Mutating a nanobody against MntR

The target was the transcriptional regulator MntR from Akkermansiaceae.

Target sequence: MSTPFTRLSRSAEDYLEAIGHLCRESGKAQVSDVAAMLNVKKPSVTAAVHQLAEEGLITYRRYAPIELTERGKQYADRVIQSHRILQRFLVEIAGLTPERAEIAACSMEHILTFEEIDDMGARLEQQS

Starting nanobody, numbered sequentially along the chain: EVQLVESGGGLVQAGGSLRLSCVASGIAVYLETLAWYRQPPGNERDWVATIYSRMIGYADSVKGRFTVSRDNAKNTLYLQMNSLEPEDTATYYCWDRFNKIWGQGTLVTVSS

Here is the predicted structure of the unmutated complex.
């Protein structure tokens, strides 16, 4: 039985989310693409990539693309889905504009547990 | 139901520009991971660009020439294509990753 995900830092989750999008769409994630996507410098990406590899979420070797492990794919999907749930909740229930919801969801997703966000998602399905 | 409808394709001379539109219904574009793909004649679909929240990624072949944007009020995704080359000739598709829905496509032909 797998261990539930302990929430990583906000920064680490943002890196994993970006890597997840790049891997799914282009088939590979290069350090330069992650840096551009997050508007950070390459050394910051390299440091984050080493930490994510230590956590078993990605594999990385110098001069090769970043690859997600199965655990990394699952975590990235959880973060991406959590962000989407929060945006929808903020617009549909709280009445925020999409632009405000985007900003607020980015902050809230690192404060709430995955379970709390999932419960918010369940409430959205009941309203439909 | 979820639908994506692309438009704006056509014939253009090399070096020219086109703006493609993808109008969504049944979803709100601000909630989705949306992408542009293209299928050159006789080839597989290739990824072009993805937008998710404020994050945008581009394929190497289009970086600096193509720009993705969206308009939440019009529920529309855009692809601005500049400095077009004959190699950009393809049917361009809008893709919604969450719902796994493709649009019907819009043909772009770039002539020499």
């Amino acid at each position: 039985m797998s261990t539930p995900f302990t929430r990583l830092s906000r920064s680490a989750e943002d890196y994993l989310e970006a890597i997840g999008h790049l891997c799914r769409e282009s088939g590979k994630a290069q350090v330069s693409d992650v840096a551009a996507m997050l508007n950070v410098k390459k050394p910051s990406v390299t440091a984050a990539v080493h930490q994510l590899a230590e956590e078993g979420l990605i594999t990385y070797r110098r001069y090769a693309p970043i690859e997600l492990t199965e655990r990394g794919k699952q975590y990235a999907d959880r973060v991406i889905q959590s962000h989407r749930i929060l945006q929808r909740f903020l617009v549909e229930i709280a009445g925020l504009t999409p632009e405000r919801a985007e900003i607020a969801a980015c902050s809230m997703e690192h404060i709430l547990t995955f379970e709390e966000i999932d419960d918010m998602g369940a409430r959205l399905e009941q309203q439909s | 139901e979820v639908q994506l409808v692309e438009s704006g394709g056509g014939l253009v001379q090399a070096g020219g520009s086109l703006r493609l539109s993808c109008v969504a219904s049944g979803i709100a574009v601000y909630l989705e991971t949306l992408a542009w793909y293209r299928q050159p004649p006789g080839n597989e679909r290739d990824w072009v660009a993805t937008i998710y929240s404020r994050m945008i990624g581009y394929a190497d072949s289009v970086k600096g020439r193509f720009t993705v944007s969206r308009d939440n009020a019009k529920n529309t995704l855009y692809l601005q294509m500049n400095s077009l080359e004959p190699e950009d000739t393809a049917t361009y598709y809008c893709w919604d990753r969450f719902n796994k829905i493709w649009g019907q496509g819009t043909l772009v032909t770039v002539s020499s």

All structures and outcomes here were computed, and none was measured in an experiment.

The first mutant changed the nanobody's serine 53 to isoleucine, in CDR2, and ranked worse than its parent, the starting design. Ser53 had hydrogen-bonded to the target's Glu102. Isoleucine rested against Glu102 and His83 but had no hydroxyl to offer, and the neighboring binder residue, Arg54, also lost its backbone bond to Glu102. This spot seemed to prefer a polar partner.

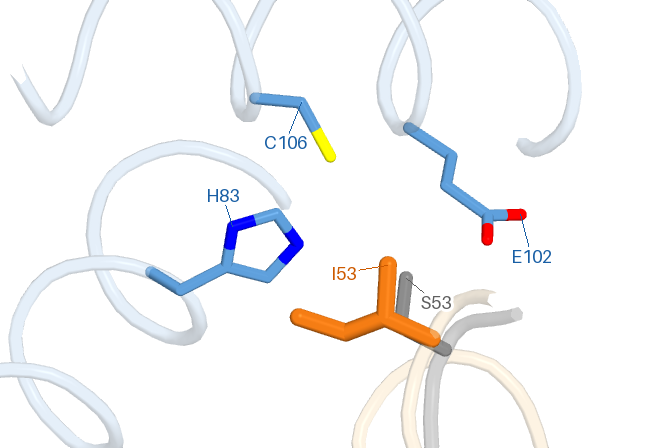
Serine 53 to isoleucine near target His83, Glu102 and Cys106, with the old side chain gray, the new one orange and target residues blue. Only one of the repeated predictions is pictured each time, with dashes for its possible hydrogen bonds; the text counts only contacts that most of the models share.

Changing leucine 31 to methionine, in CDR1, weakened predicted binding. Leucine had lain against the target's Arg84, Gln87 and Arg88. Methionine kept the backbone hydrogen bond to Arg84 but nestled only against Arg88, suggesting that an unbranched chain filled the space less well.

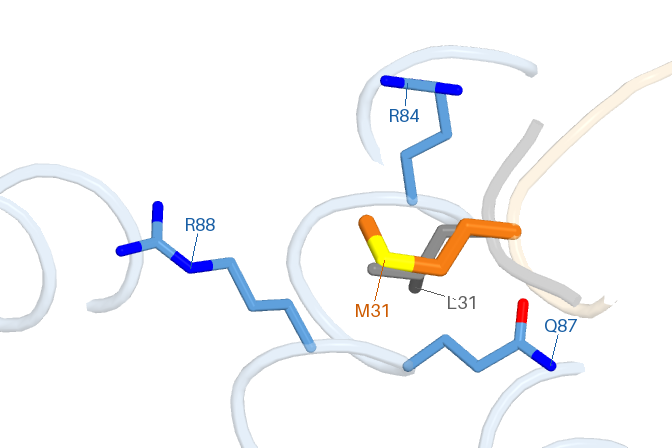
Leucine 31 to methionine beside target Arg84, Gln87 and Arg88.

With tyrosine 52 to arginine, in CDR2, the mutant ranked better and became the parent. Tyrosine had leaned on the target's Glu17, His21, Ile80 and His83. Arginine retained His21, formed a salt bridge with Glu17 and hydrogen-bonded to Gln87. A positive charge plausibly suited the acidic Glu17, although contacts elsewhere shifted too.

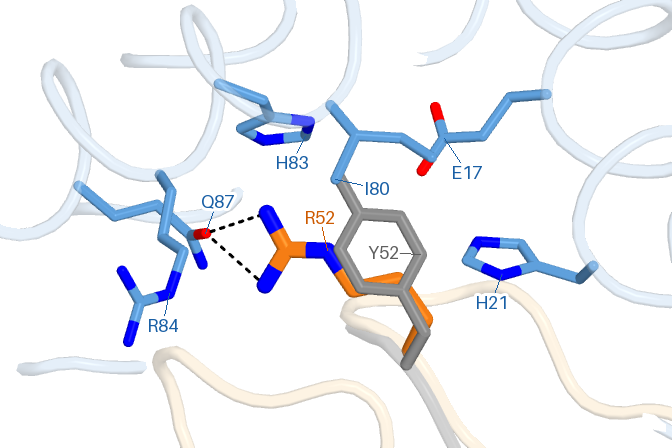
Tyrosine 52 to arginine among target Glu17, His21, Ile80, His83 and Gln87.

Serine 53 to arginine made predicted binding far weaker. In place of serine's hydrogen bond to target Glu102, arginine formed salt bridges with Glu17 and Glu102 and a hydrogen bond to His83, while binder Tyr30 lost its backbone bond to target Gln87. The new contacts looked attractive and did not explain the drop, though both arginine and isoleucine may have been too bulky here.

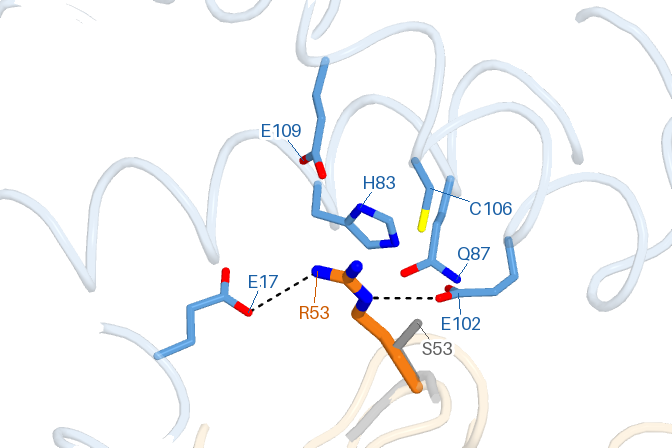
Serine 53 to arginine near target Glu17, His83 and Glu102.

The next mutant combined glutamate 32 to tyrosine, serine 53 to proline and phenylalanine 98 to aspartate, and ranked far worse. It could not be placed reliably on the target. The mutations removed the groups that had made a salt bridge to target Arg84, a hydrogen bond to Glu102 and an aromatic contact with Arg84, respectively, but none could be blamed alone.

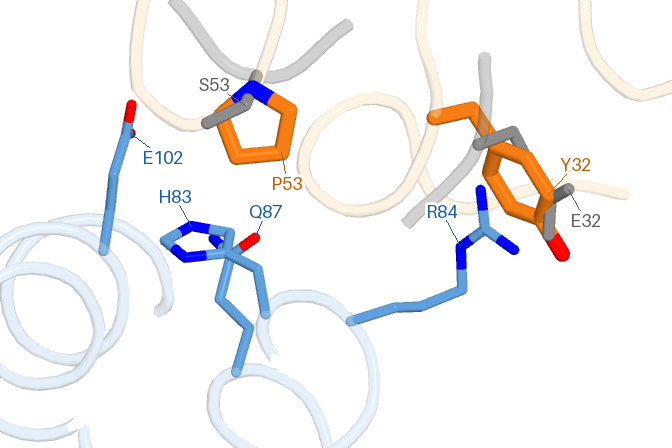
Serine 53 to proline and glutamate 32 to tyrosine, with target His83, Arg84, Gln87 and Glu102.

Together, tyrosine 30 to phenylalanine, glutamate 32 to aspartate and methionine 55 to phenylalanine gave weaker predicted binding. The CDR1 mutations preserved their contacts. In CDR2, Phe55 kept the target's Glu17 and Leu38 but lost Ala18 and Met37, and binder Arg52 lost its bridge to Glu17. The rigid ring was a plausible cause, though it was not tested separately.

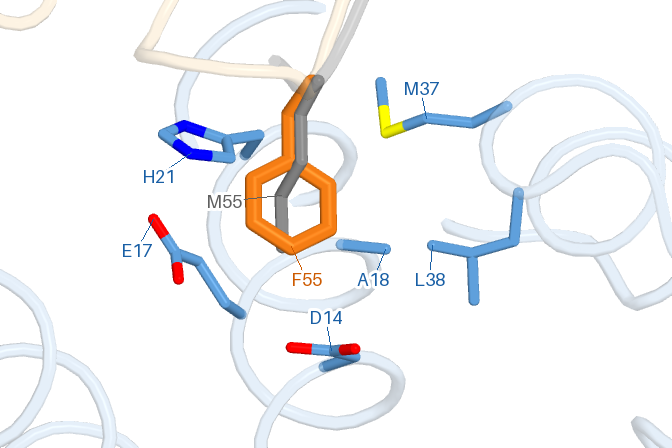
Methionine 55 to phenylalanine near target Glu17, Ala18, Met37 and Leu38.

Methionine 55 to histidine, on its own, ranked far worse and left the binding geometry uncertain. Methionine had fitted against the target's Glu17, Ala18, Met37 and Leu38. That mostly nonpolar patch probably suited a flexible, greasy chain better than a polar ring.

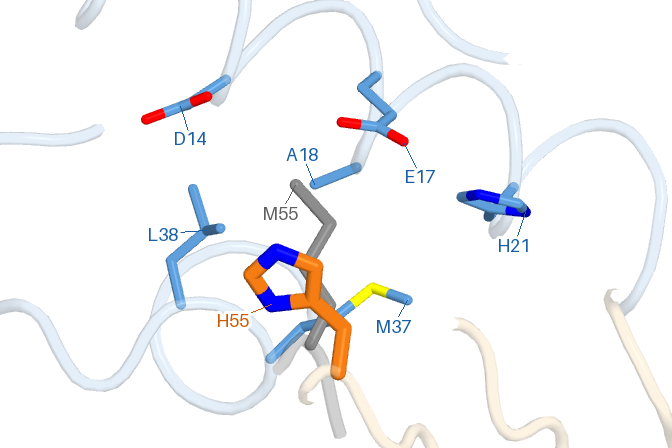
Methionine 55 to histidine beside target Glu17, Ala18, Met37 and Leu38.

When leucine 31 to isoleucine, glutamate 32 to phenylalanine and arginine 97 to histidine were combined, predicted binding was far weaker, and no trustworthy complex emerged. The parent's Glu32 and Arg97 had formed salt bridges with target Arg84 and Glu25, and Leu31 had lain along Arg84, Gln87 and Arg88. Losing the charged pairs may have mattered, but the effects could not be separated.

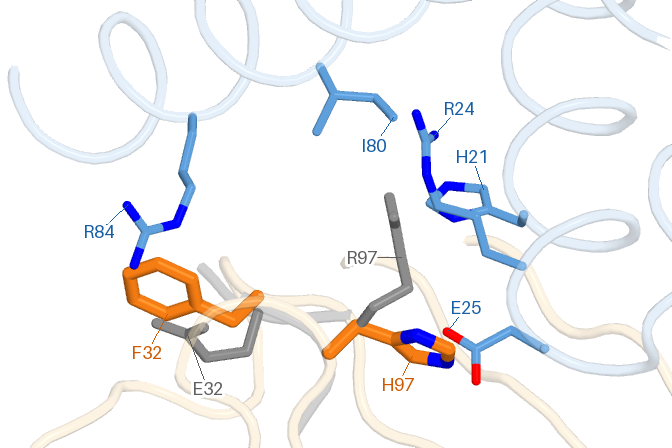
Arginine 97 to histidine and glutamate 32 to phenylalanine, overlaid on the parent's pose, with target Arg24, Glu25 and Arg84.

Tryptophan 95 to tyrosine, at the base of CDR3, left the ranking about the same, and the parent was retained. Tryptophan had only grazed target Glu25, and tyrosine made no lasting contact. Gains and losses elsewhere may have balanced out.

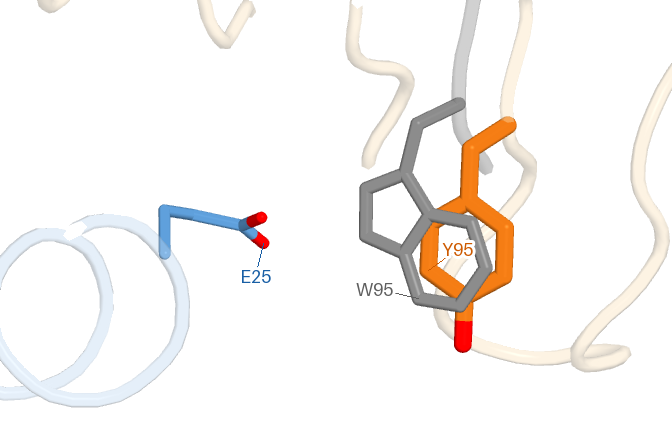
Tryptophan 95 to tyrosine near target Glu25.

A mutant carrying arginine 54 to glycine, arginine 97 to serine and phenylalanine 98 to methionine showed stronger predicted binding and became the parent. Arg97 had bridged to target Glu25 but sat close to the like-charged Arg24. Ser97 instead hydrogen-bonded to His21 and, through its backbone, to Arg24. Met98 kept phenylalanine's contact with Arg84, reached Ile80 and added a backbone bond to Arg24. Gly54 gave up the backbone bond to Glu102. Relieved repulsion and a closer CDR3 fit could explain the gain, but no mutation earned the credit alone.

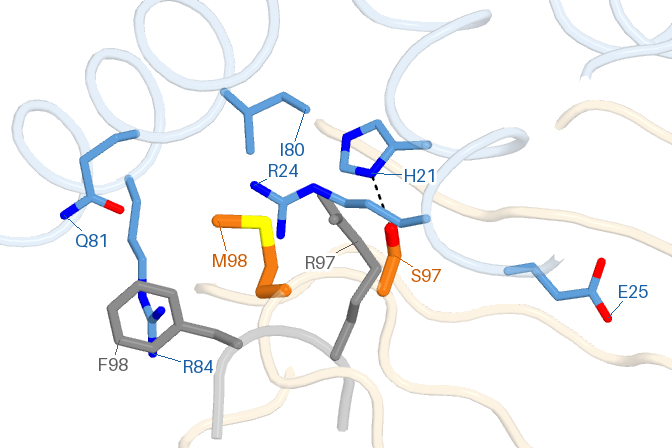
Arginine 97 to serine and phenylalanine 98 to methionine, with target His21, Arg24, Glu25, Ile80 and Arg84.

Serine 97 to threonine ranked worse. Threonine still touched the target's His21 and Arg24, but the hydrogen bonds to both disappeared. Its extra methyl group apparently disturbed a tight arrangement, even though it still carried a hydroxyl.

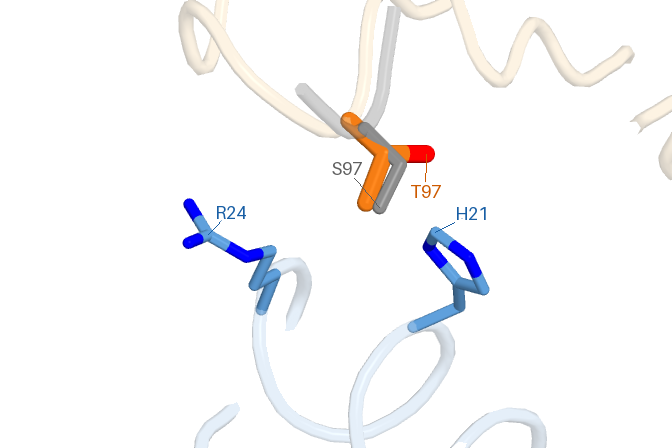
Serine 97 to threonine beside target His21 and Arg24.

After glycine 57 to leucine, in CDR2, predicted binding was far weaker and the model found no dependable placement. Glycine had just brushed the target's Ala36 and Met37. There may have been no room for a side chain, or the backbone may have needed glycine's flexibility.

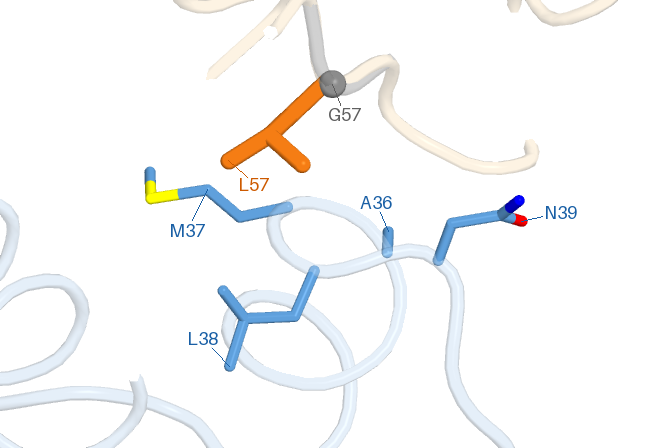
Glycine 57 to leucine, overlaid on the parent's pose, near target Ala36, Met37 and Leu38.

Reverting arginine 52 to tyrosine made no clear difference to the ranking, so arginine stayed. In this parent, Arg52 only skimmed the target's Glu17, His21, Met37 and Leu38, whereas tyrosine settled against Glu17 and Met37. Arginine's earlier advantage thus seemed to depend on the surrounding residues.

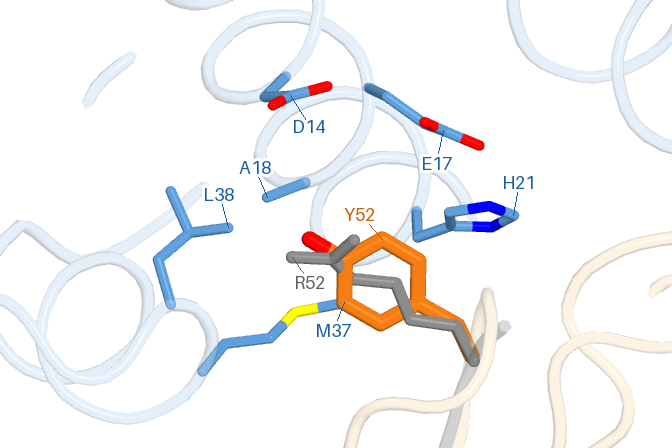
Arginine 52 to tyrosine among target Glu17, His21, Met37 and Leu38.

The serine 97 to tyrosine mutant ranked far worse. The ring lay against target His21, but serine's hydrogen bonds to His21 and Arg24 were gone. As with threonine, a hydroxyl on a larger frame seemed unable to stand in for serine.

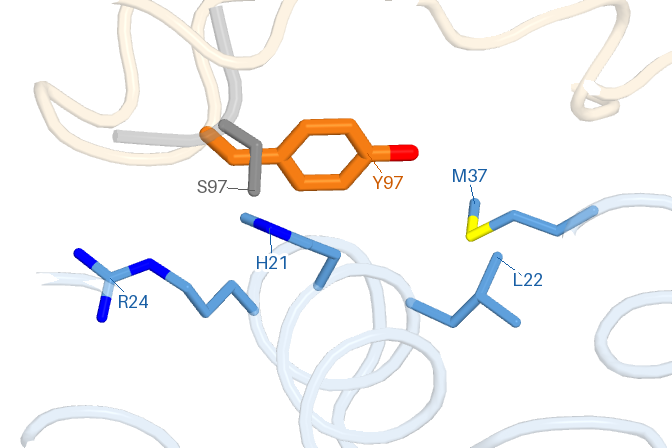
Serine 97 to tyrosine near target His21, Leu22 and Arg24.

Combining tyrosine 30 to threonine, leucine 31 to isoleucine and arginine 52 to tryptophan left predicted binding essentially unchanged, and the mutant was not kept. Thr30 held on to target Pro98 but lost Val91 and the backbone bond to Gln87, while Ile31 kept Arg88 and lost Gln87. Trp52 made firmer contact with Met37 and Leu38 than arginine had, perhaps offsetting those losses.

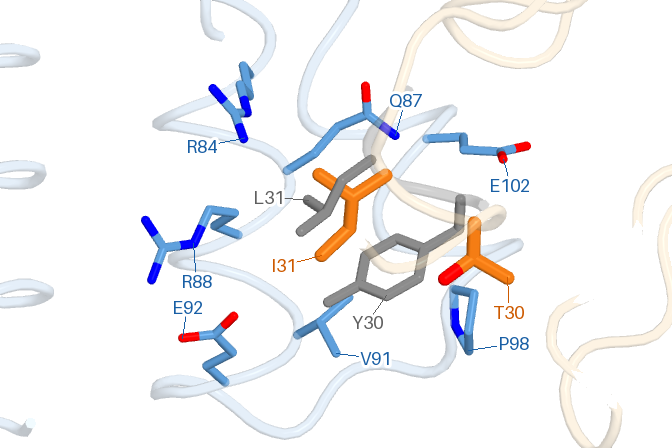
Tyrosine 30 to threonine and leucine 31 to isoleucine, with target Gln87, Arg88, Val91 and Pro98.

Tyrosine 58 to alanine, at the end of CDR2, ranked better and supplied the new parent. Both residues made only glancing contact with target Ala36, so the contacts did not account for the improvement.

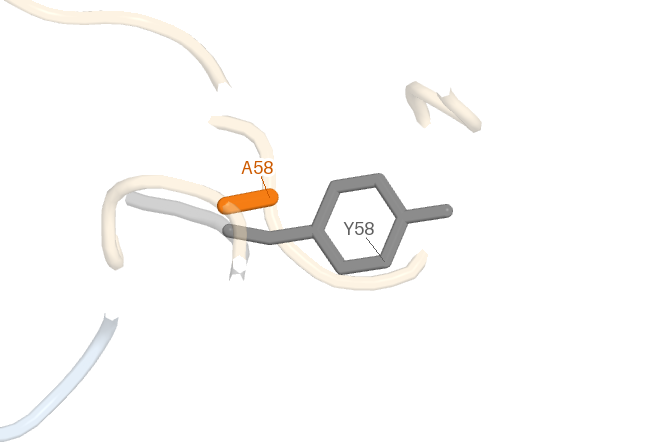
Tyrosine 58 to alanine, with no target residue close enough to be drawn.

Predicted binding became far weaker with serine 97 to methionine. The longer chain touched the target's His21, Arg24 and Ile80, but serine's hydrogen bonds vanished, as did the backbone bond from binder Met98 to Arg24. Extra nonpolar contact apparently could not replace a close polar fit.

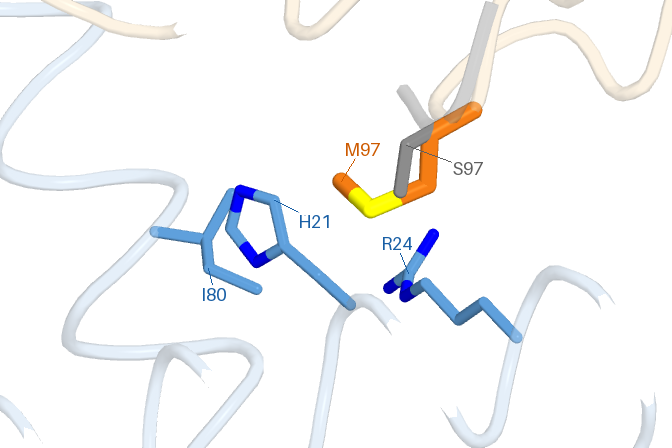
Serine 97 to methionine near target His21, Arg24 and Ile80.

Tryptophan 95 to serine ranked far worse. In this parent, tryptophan rested against the target's Arg24 and Glu25. Serine hydrogen-bonded to Glu25, but binder Ser97 and Met98 lost their backbone bonds to Arg24. Since tyrosine had been tolerated in an earlier parent, a large ring here may have helped support CDR3.

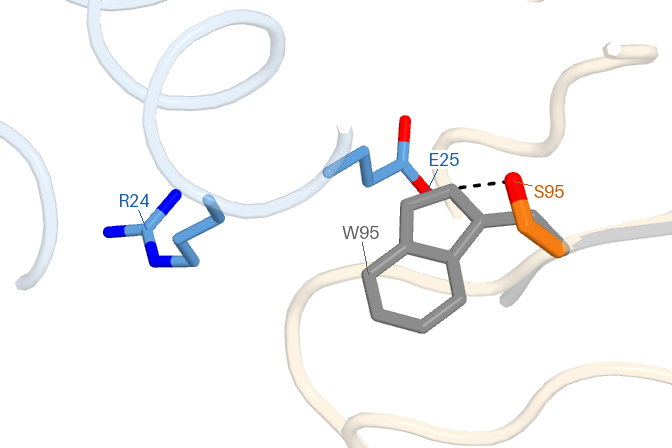
Tryptophan 95 to serine beside target Arg24 and Glu25.

A mutant with tyrosine 30 to phenylalanine, serine 53 to glycine and glycine 57 to tyrosine had far weaker predicted binding. Phe30 kept only target Val91, losing Gln87 and Pro98, and Gly53 lacked serine's hydrogen bonds to His83 and the Glu102 backbone. Tyr57 touched Met37 and bonded to Glu102, hinting that CDR2 had shifted. Bulk at 57 had been costly before, but its share here was unknown.

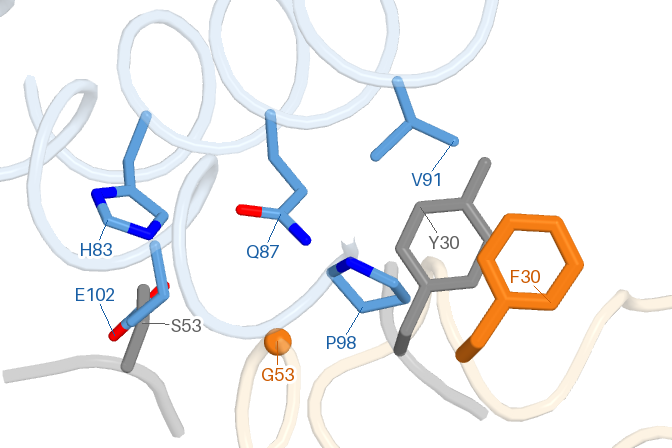
Tyrosine 30 to phenylalanine and serine 53 to glycine, with target His83, Gln87, Val91, Pro98 and Glu102.

The best design overall ranked far better than the start and had a confidently predicted interface. It carried tyrosine 52 to arginine, arginine 54 to glycine, tyrosine 58 to alanine, arginine 97 to serine and phenylalanine 98 to methionine.

Final sequence: EVQLVESGGGLVQAGGSLRLSCVASGIAVYLETLAWYRQPPGNERDWVATIRSGMIGAADSVKGRFTVSRDNAKNTLYLQMNSLEPEDTATYYCWDSMNKIWGQGTLVTVSS

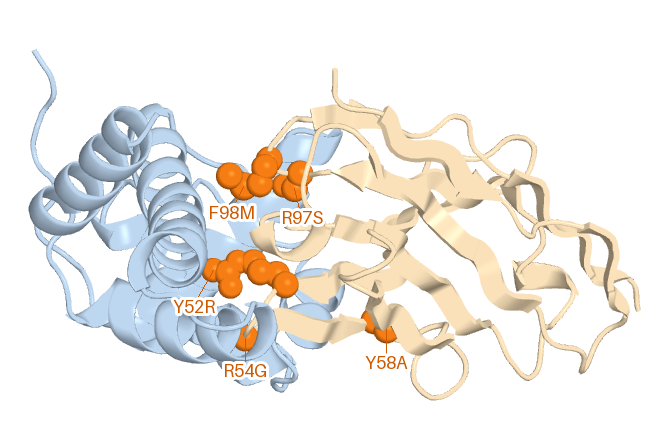
The final complex, with the target pale blue, the nanobody pale orange and the side chains that differ from the start as orange spheres.

Against MntR, the predictions favored a CDR3 fitted closely to the target's His21, Arg24 and Glu25, with a small, hydrogen-bonding serine at binder position 97 and a large aromatic at 95. Met98 extended that surface to target Ile80 and Arg84. In CDR2, they favored serine at 53 facing target His83 and Glu102, flexible methionine at 55 against Met37, glycine at 57 and alanine over tyrosine at 58. Binder Arg52 paired with target Glu17 and Glu109 in the final model, although that position also tolerated aromatics.

In CDR1, the best design kept Tyr30 and Leu31 along target Gln87, Arg88, Val91 and Pro98, an acidic residue at 32 opposite Arg84, and Thr33 bonded to His21. Framework Trp47 covered target Leu22, Ala36 and Met37. The predictions disfavored enlarging binder positions 53, 57 or 97, placing a polar ring at 55 and stripping the ring from 95, even where the replacement made new contacts of its own.